# Mutating a minibinder against a halobacterial TrkA C-terminal domain

The starting design is an 85-residue helical minibinder that lays its first and fourth helices across the strands and loops of its target, a TrkA C-terminal domain-containing protein from Halobacteria. Nothing here is measured: every structure and every effect on binding is a computed prediction.

Target: MLSLAAVNGRMLASIVLEEEILSPGTQLKLVRTTALGAVGTSLADADIRNRTGCTVVAAERDGKVVTNPEASFVVEADDELVVAGTDENISRFQRQFVS

Starting binder: SKKFIEELIINFLNILKDLFPDVEESKFDKAHKELEKTLDKSLDNVEKQKKIAEKIAGILGLKEYVKFIYQLLSLIIKVIKKANN

This is the structural model for those sequences.
């Protein structure tokens, strides 16, 4: 039996550590990350897709995972997000929202 | 429950619609029907999960993204399995 807290944290990390198959210009990745720069704003107001090219596919809060969070989802400091994007998308996300 | 699994199928497909906006809606309808038939039966069988990801990628015309689709499907399955415990 998997505990809720241990499963959530380790499951998200294991998903993003899978082997990559490189294709020119088309590789998508899932990355688990914090988003301290968006704390206190909704996903709609953070405007992540337009600002970075990333799509938020899941959020983890208090050991619970919400897939495809609503645009009204307000980011909190302890949230971890799973985002999808190319390497360039992820780099833009990290510069704007991580830290 | 069956309603919870259906909600996660919808979420999975909506994520793919956002990532691949050029894919025809009729292909997502076909993928939806396939997932309704197969997802609940695959929760404890990795080989079935891989086959589902390959089938969905084929239906959507996204064969070069099968690994990504499998990763996303695996996230959905982990959420389903946790809710069933």
């Amino acid at each position: 039996m998997l505990s809720l807290a241990a499963v959530n944290g380790r499951m998200l990390a294991s998903i993003v550590l899978e082997e990559e198959i490189l294709s020119p210009g088309t590789q998508l990745k899932l990355v688990r990350t914090t988003a301290l720069g968006a704390v206190g704003t909704s996903l709609a107001d953070a405007d992540i897709r337009n600002r970075t090219g990333c799509t938020v596919v899941a959020a983890e809060r208090d050991g619970k995972v919400v897939t495809n969070p609503e645009a009204s989802f307000v980011v909190e400091a302890d949230d971890e997000l799973v985002v999808a994007g190319t390497d360039e998308n992820i780099s833009r996300f990290q510069r704007q929202f991580v830290s | 429950s069956k309603k919870f699994i259906e909600e996660l199928i919808i979420n999975f497909l909506n994520i793919l619609k956002d990532l691949f906006p050029d894919v025809e809606e009729s292909k997502f309808d076909k993928a939806h029907k396939e997932l309704e038939k197969t997802l609940d039966k695959s929760l404890d069988n990795v080989e079935k999960q891989k086959k589902i990801a390959e089938k969905i990628a084929g239906i959507l015309g996204l064969k070069e993204y099968v690994k990504f689709i499998y990763q996303l499907l695996s996230l959905i399955i982990k959420v389903i399995k946790k809710a069933n415990n």

The binder's first helix runs past the target's Arg49, Thr55, Val57, Thr67, Asn68 and Ala84. Its fourth helix reaches target residues Leu28 to Leu30, Val65 and Ala84, and its loop residues Phe20 and Tyr65 rest against Leu28. Each round mutates the parent, the best binder so far.

## Round 1: Leu75Val

The binder's Leu75, in helix 4, grazes the target's Val57 and Ala58. What does valine do to predicted affinity?

Result: It lowers it. The binder shifts, Val75 meets the target's Ile15, and binder Leu19 leaves target Ala84. Valine may be too short to preserve the original fit.

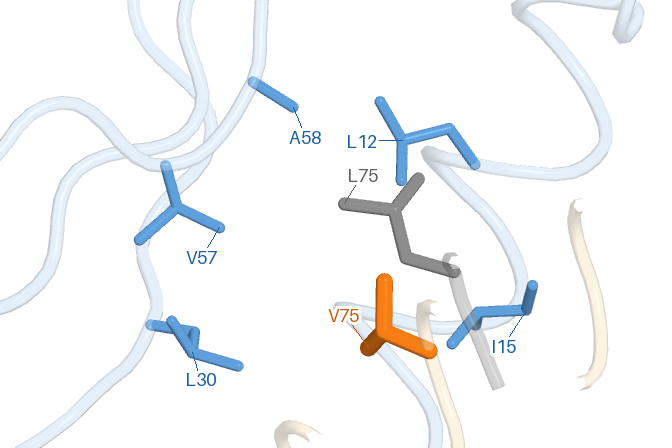
Leu75Val near target Leu30, Val57 and Ala58, with the old side chain gray, the new one orange and target residues blue. Here and below, any dashes link polar atoms that lie close in one sampled model; the text goes by what most predictions agree on, which may be fewer bonds.

## Round 2: Asn11Lys/Phe68Leu

Binder Asn11 hydrogen-bonds to target Thr67 and touches Asn68, while binder Phe68 covers target Leu28, Lys29, Leu30 and Ala84. Is this pair favorable for predicted binding?

Result: No, strongly unfavorable. No reliable binding position emerges, so the new contacts are unknown. Losing either the short polar group or the broad ring could be responsible.

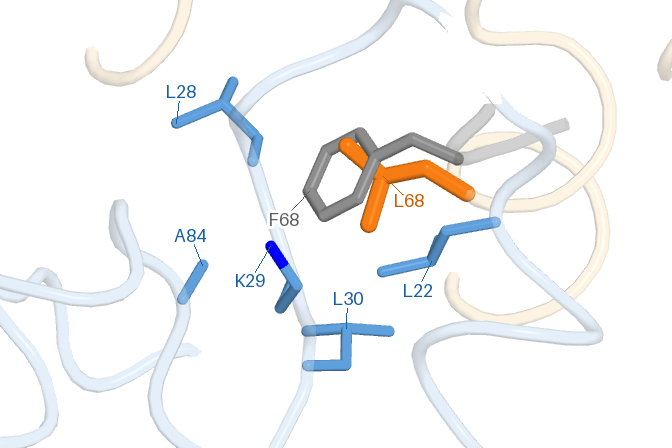
Phe68Leu with target Leu28, Lys29, Leu30 and Ala84.

## Round 3: Gln71Asn/Ile76Asn

In helix 4, Gln71 brushes the target's Leu30 and Ile76 its Thr67. Do these mutations compromise predicted binding?

Result: No, they roughly match the parent, which stays. The asparagines keep the same light contacts, suggesting that little depends on either position here.

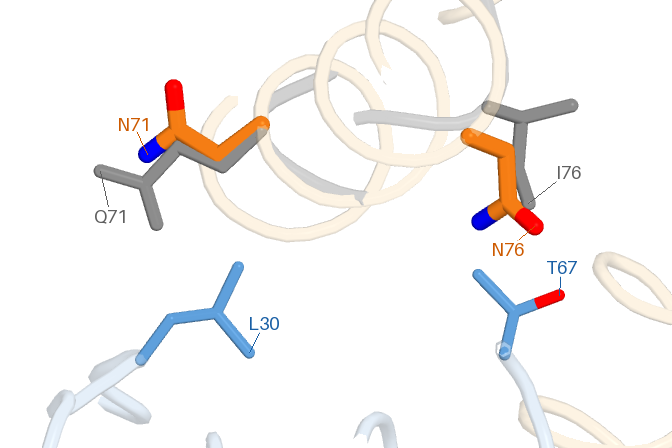
Gln71Asn/Ile76Asn near target Leu30 and Thr67, with the old binder overlaid on the new pose.

## Round 4: Leu8Lys

Leu8, in helix 1, lies against the target's Thr67. How would you characterize the modelled outcome with lysine?

Result: Improved binding is predicted, and Lys8 is carried forward. It hydrogen-bonds to Thr67, whose polar character probably suits a donor better than a purely hydrocarbon neighbor.

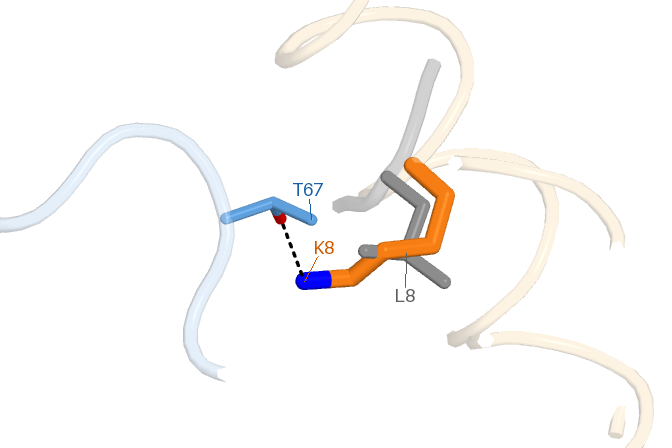
Leu8Lys beside target Thr67.

## Round 5: Leu75Tyr

Binder Leu75 only skims target Val57, Ala58 and Val82. What is the expected outcome of tyrosine relative to the parent?

Result: Binding is likely improved, and Tyr75 is kept. It settles against target Leu30, Val57, Ala58 and Val82 and hydrogen-bonds to Glu60, although binder Ile76 loses Thr67. The ring appears to fill a hydrophobic patch that leucine and valine underfill, with its hydroxyl reaching the polar rim.

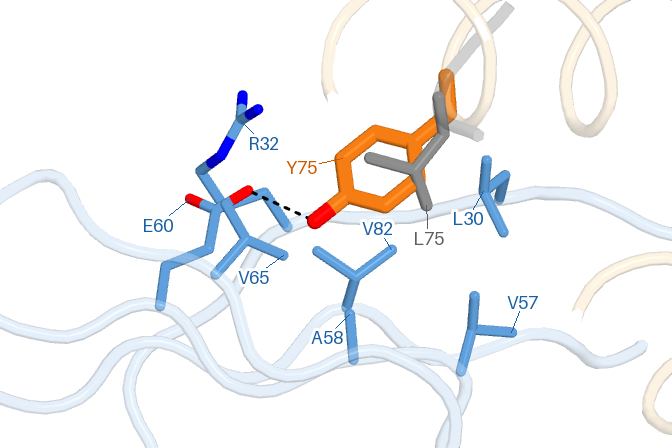
Leu75Tyr among target Leu30, Val57, Ala58, Glu60 and Val82.

## Round 6: Asp18Asn

Asp18, in helix 1, makes marginal contact with the target's Arg49. What does asparagine do to computed affinity?

Result: It leaves it about unchanged, so Asp18 stays. Asn18 forms a backbone hydrogen bond with Arg49, and the negative charge seems dispensable.

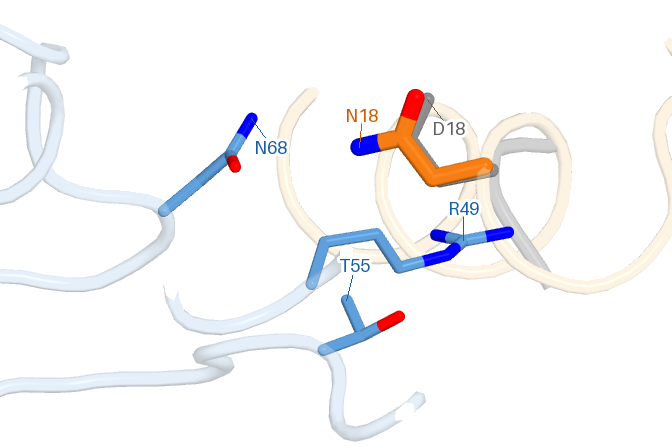
Asp18Asn near target Arg49, Thr55 and Asn68.

## Round 7: Asn11Asp/Leu19Ile

Binder Asn11 hydrogen-bonds to target Thr67 and nestles against it and Asn68. Binder Leu19 touches target Thr55 and Ala84. Could you say whether this pair favors predicted binding?

Result: Yes, it is favorable, and both mutations join the parent. Asp11 keeps asparagine's contacts, Ile19 keeps Thr55 but not Ala84, and binder Ile76 regains Thr67. These contacts do not clearly explain the gain, and neither mutation can be credited alone.

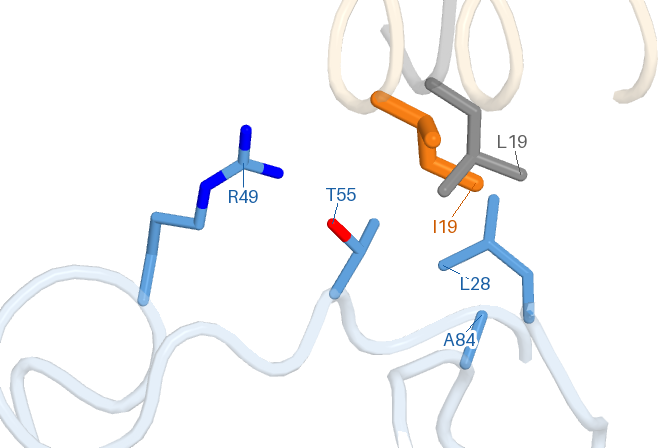
Leu19Ile with target Leu28, Arg49, Thr55 and Ala84.

## Round 8: Lys63Asp

Lys63, in a binder loop, has no lasting contact with the target. Does aspartate compromise predicted binding?

Result: No, it is about level with the parent, which is retained. Asp63 also stays clear, probably leaving the charge reversal too remote to matter.

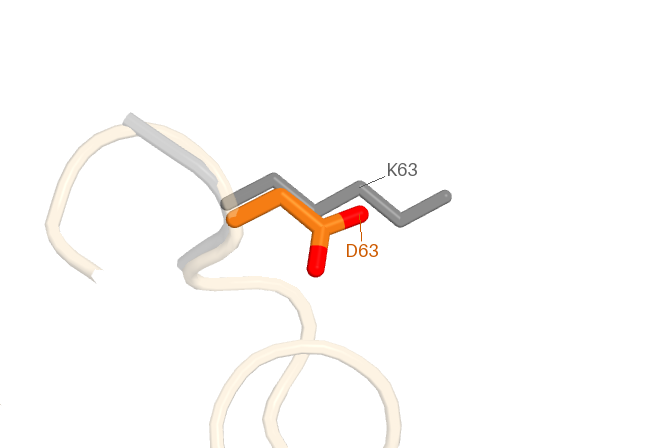
Lys63Asp, with no target residue close enough to draw.

## Round 9: Ile19Leu/Phe20Pro

Where helix 1 ends, Ile19 rests on the target's Thr55 and Phe20 on its Leu28. How would you characterize this pair's modelled effect?

Result: Impaired binding is predicted. Leu19 touches Leu28 instead of Thr55, and Pro20 makes no stable contact. Proline removes an aromatic surface and restricts the backbone, a plausible cause, though the reversion at 19 may contribute.

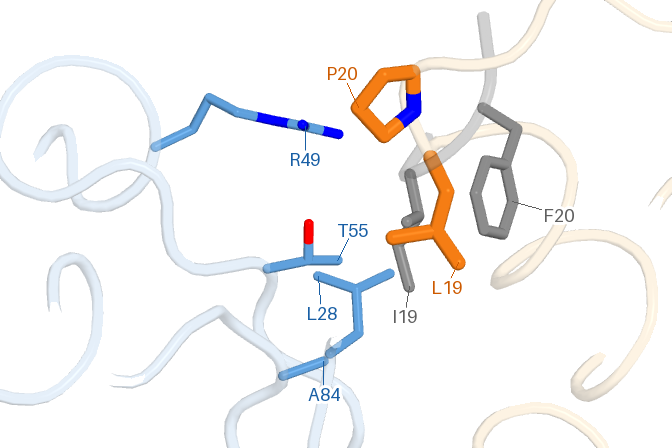
Ile19Leu/Phe20Pro near target Leu28, Thr55 and Ala84.

## Round 10: Tyr75Val/Lys82Gln

Binder Tyr75 covers target Val57, Ala58 and Val82 and hydrogen-bonds to Glu60. Binder Lys82 hydrogen-bonds to the backbone of target Gly63. What outcome is expected relative to the parent?

Result: Binding is likely impaired. The binder moves, leaving Val75 just brushing Leu30 and Gln82 just brushing Val65, and a new salt bridge from binder Asp18 to target Arg49 does not compensate. Round 1 makes valine the likelier cause.

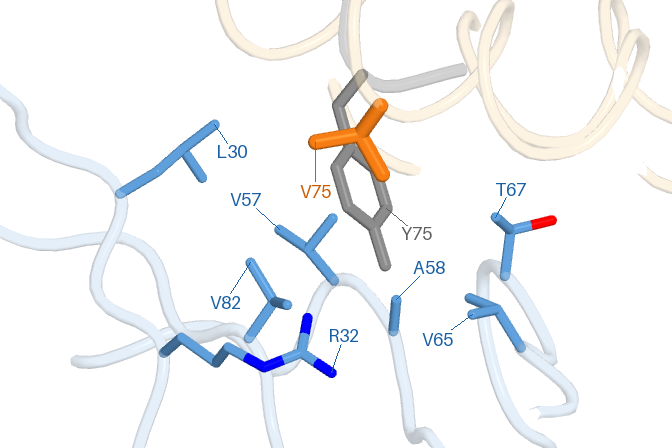
Tyr75Val with target Leu30, Val57, Ala58 and Val82.

## Round 11: Lys82Met

Lys82, in helix 4, donates a hydrogen bond to the target's Gly63 backbone. What does methionine do to predicted affinity?

Result: It leaves it essentially unchanged, and Lys82 remains. Met82 leans on target Val65, perhaps trading the hydrogen bond for hydrophobic contact of similar value.

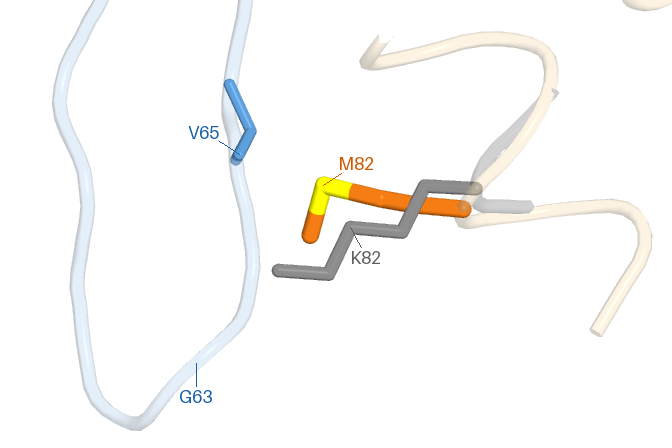
Lys82Met near target Gly63 and Val65.

## Round 12: Lys41Gly

Lys41, in binder helix 2, makes no persistent target contact. Is glycine favorable for predicted binding?

Result: It is neutral, and is not adopted. Gly41 is also off the interface, and glycine's tendency to loosen helices has no evident effect here.

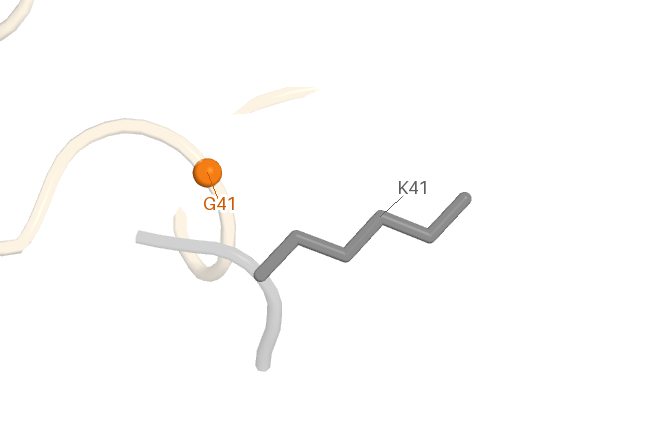
Lys41Gly, with no target residue within drawing range.

## Round 13: Val46Ile

Val46, in binder helix 3, lies away from the interface. Does isoleucine compromise computed binding?

Result: No, it roughly equals the parent, which stands. The added carbon brings no target contact.

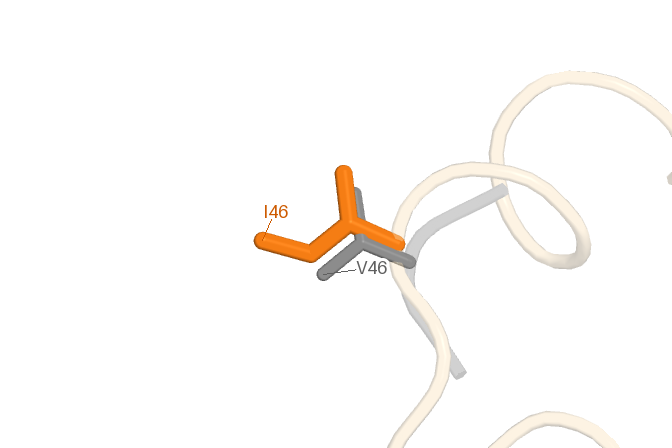
Val46Ile, with no target residue near enough to show.

## Round 14: Phe68Tyr/Ile76Val

Binder Phe68 spans target Leu28, Lys29, Leu30 and Ala84, and binder Ile76 sits against target Thr67. How would you characterize the modelled outcome?

Result: Greatly impaired binding is predicted. Tyr68 keeps Leu28, Leu30 and Ala84 but loses Lys29, while Val76 loses Thr67. An earlier parent tolerates asparagine at 76, so suspicion falls on burying a hydroxyl in a largely nonpolar site, though neither mutation is tested alone.

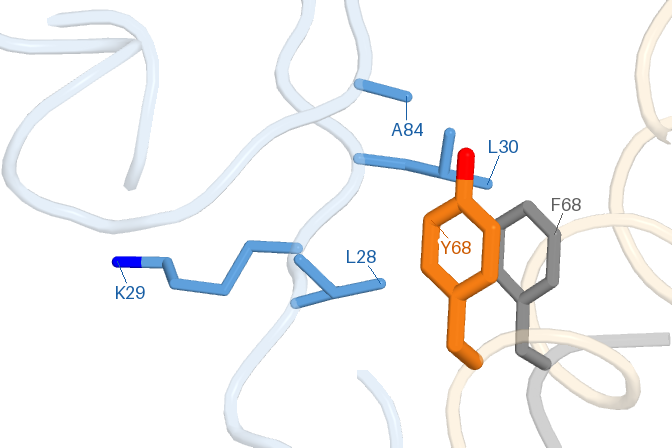
Phe68Tyr with target Leu28, Lys29, Leu30 and Ala84.

## Round 15: Lys3Glu

Lys3, early in helix 1, has no sustained target contact. What is expected of glutamate relative to the parent?

Result: Binding is likely comparable, so Lys3 stays. Glu3 does not engage the target either, which presumably makes the charge unimportant.

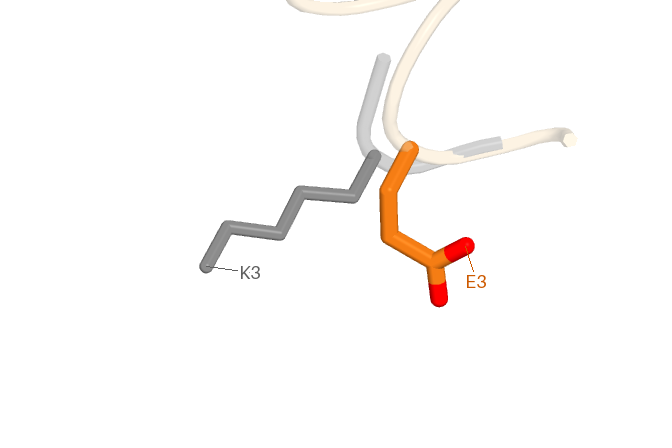
Lys3Glu, with no target residue close enough to appear.

## Round 16: Ser26Lys/Gln71Glu

Binder Ser26, in helix 2, is clear of the target, while binder Gln71 grazes target Leu28, Lys29 and Leu30. What does this pair do to predicted affinity?

Result: It leaves it much the same, and the parent is kept. Lys26 stays clear, and Glu71 retains the faint contacts without forming a salt bridge to Lys29.

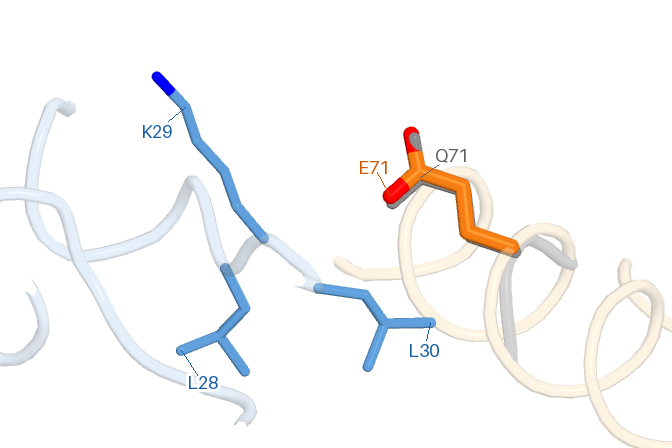
Gln71Glu beside target Leu28, Lys29 and Leu30.

## The final design

The best design is Leu8Lys/Asn11Asp/Leu19Ile/Leu75Tyr. It is predicted to bind far better than the starting design, with a confidently modelled interface.

Final binder: SKKFIEEKIIDFLNILKDIFPDVEESKFDKAHKELEKTLDKSLDNVEKQKKIAEKIAGILGLKEYVKFIYQLLSYIIKVIKKANN

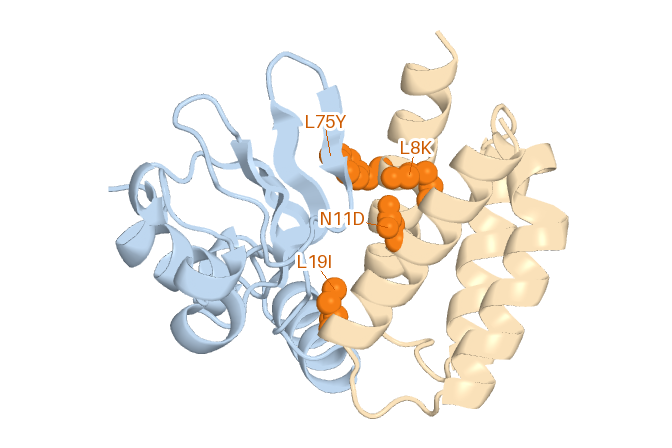
The final complex, with the target pale blue, the binder pale orange and the mutated side chains as orange spheres.

## What this target wants

The predictions favor aromatic side chains on the target's hydrophobic strands. At binder position 75, tyrosine covers Val57, Ala58 and Val82 and reaches Glu60. At binder position 68, phenylalanine covers Leu28 to Leu30 and Ala84. The binder's Ile15, Ile19, Phe20, Tyr65, Leu72, Ile76 and Val79 supply the surrounding packing, though several are never varied.

Around the target's Thr67, the predictions favor hydrogen-bonding partners: lysine at binder position 8 and a short polar residue at 11, where aspartate arrives together with Ile19. Binder positions 18, 71 and 82 accept some substitution, and the mutations away from the interface gain nothing.

The predictions argue against valine at 75. They also discourage replacing Phe68, even with tyrosine, and placing lysine at 11 or proline at 20, although those warnings rest on paired mutations.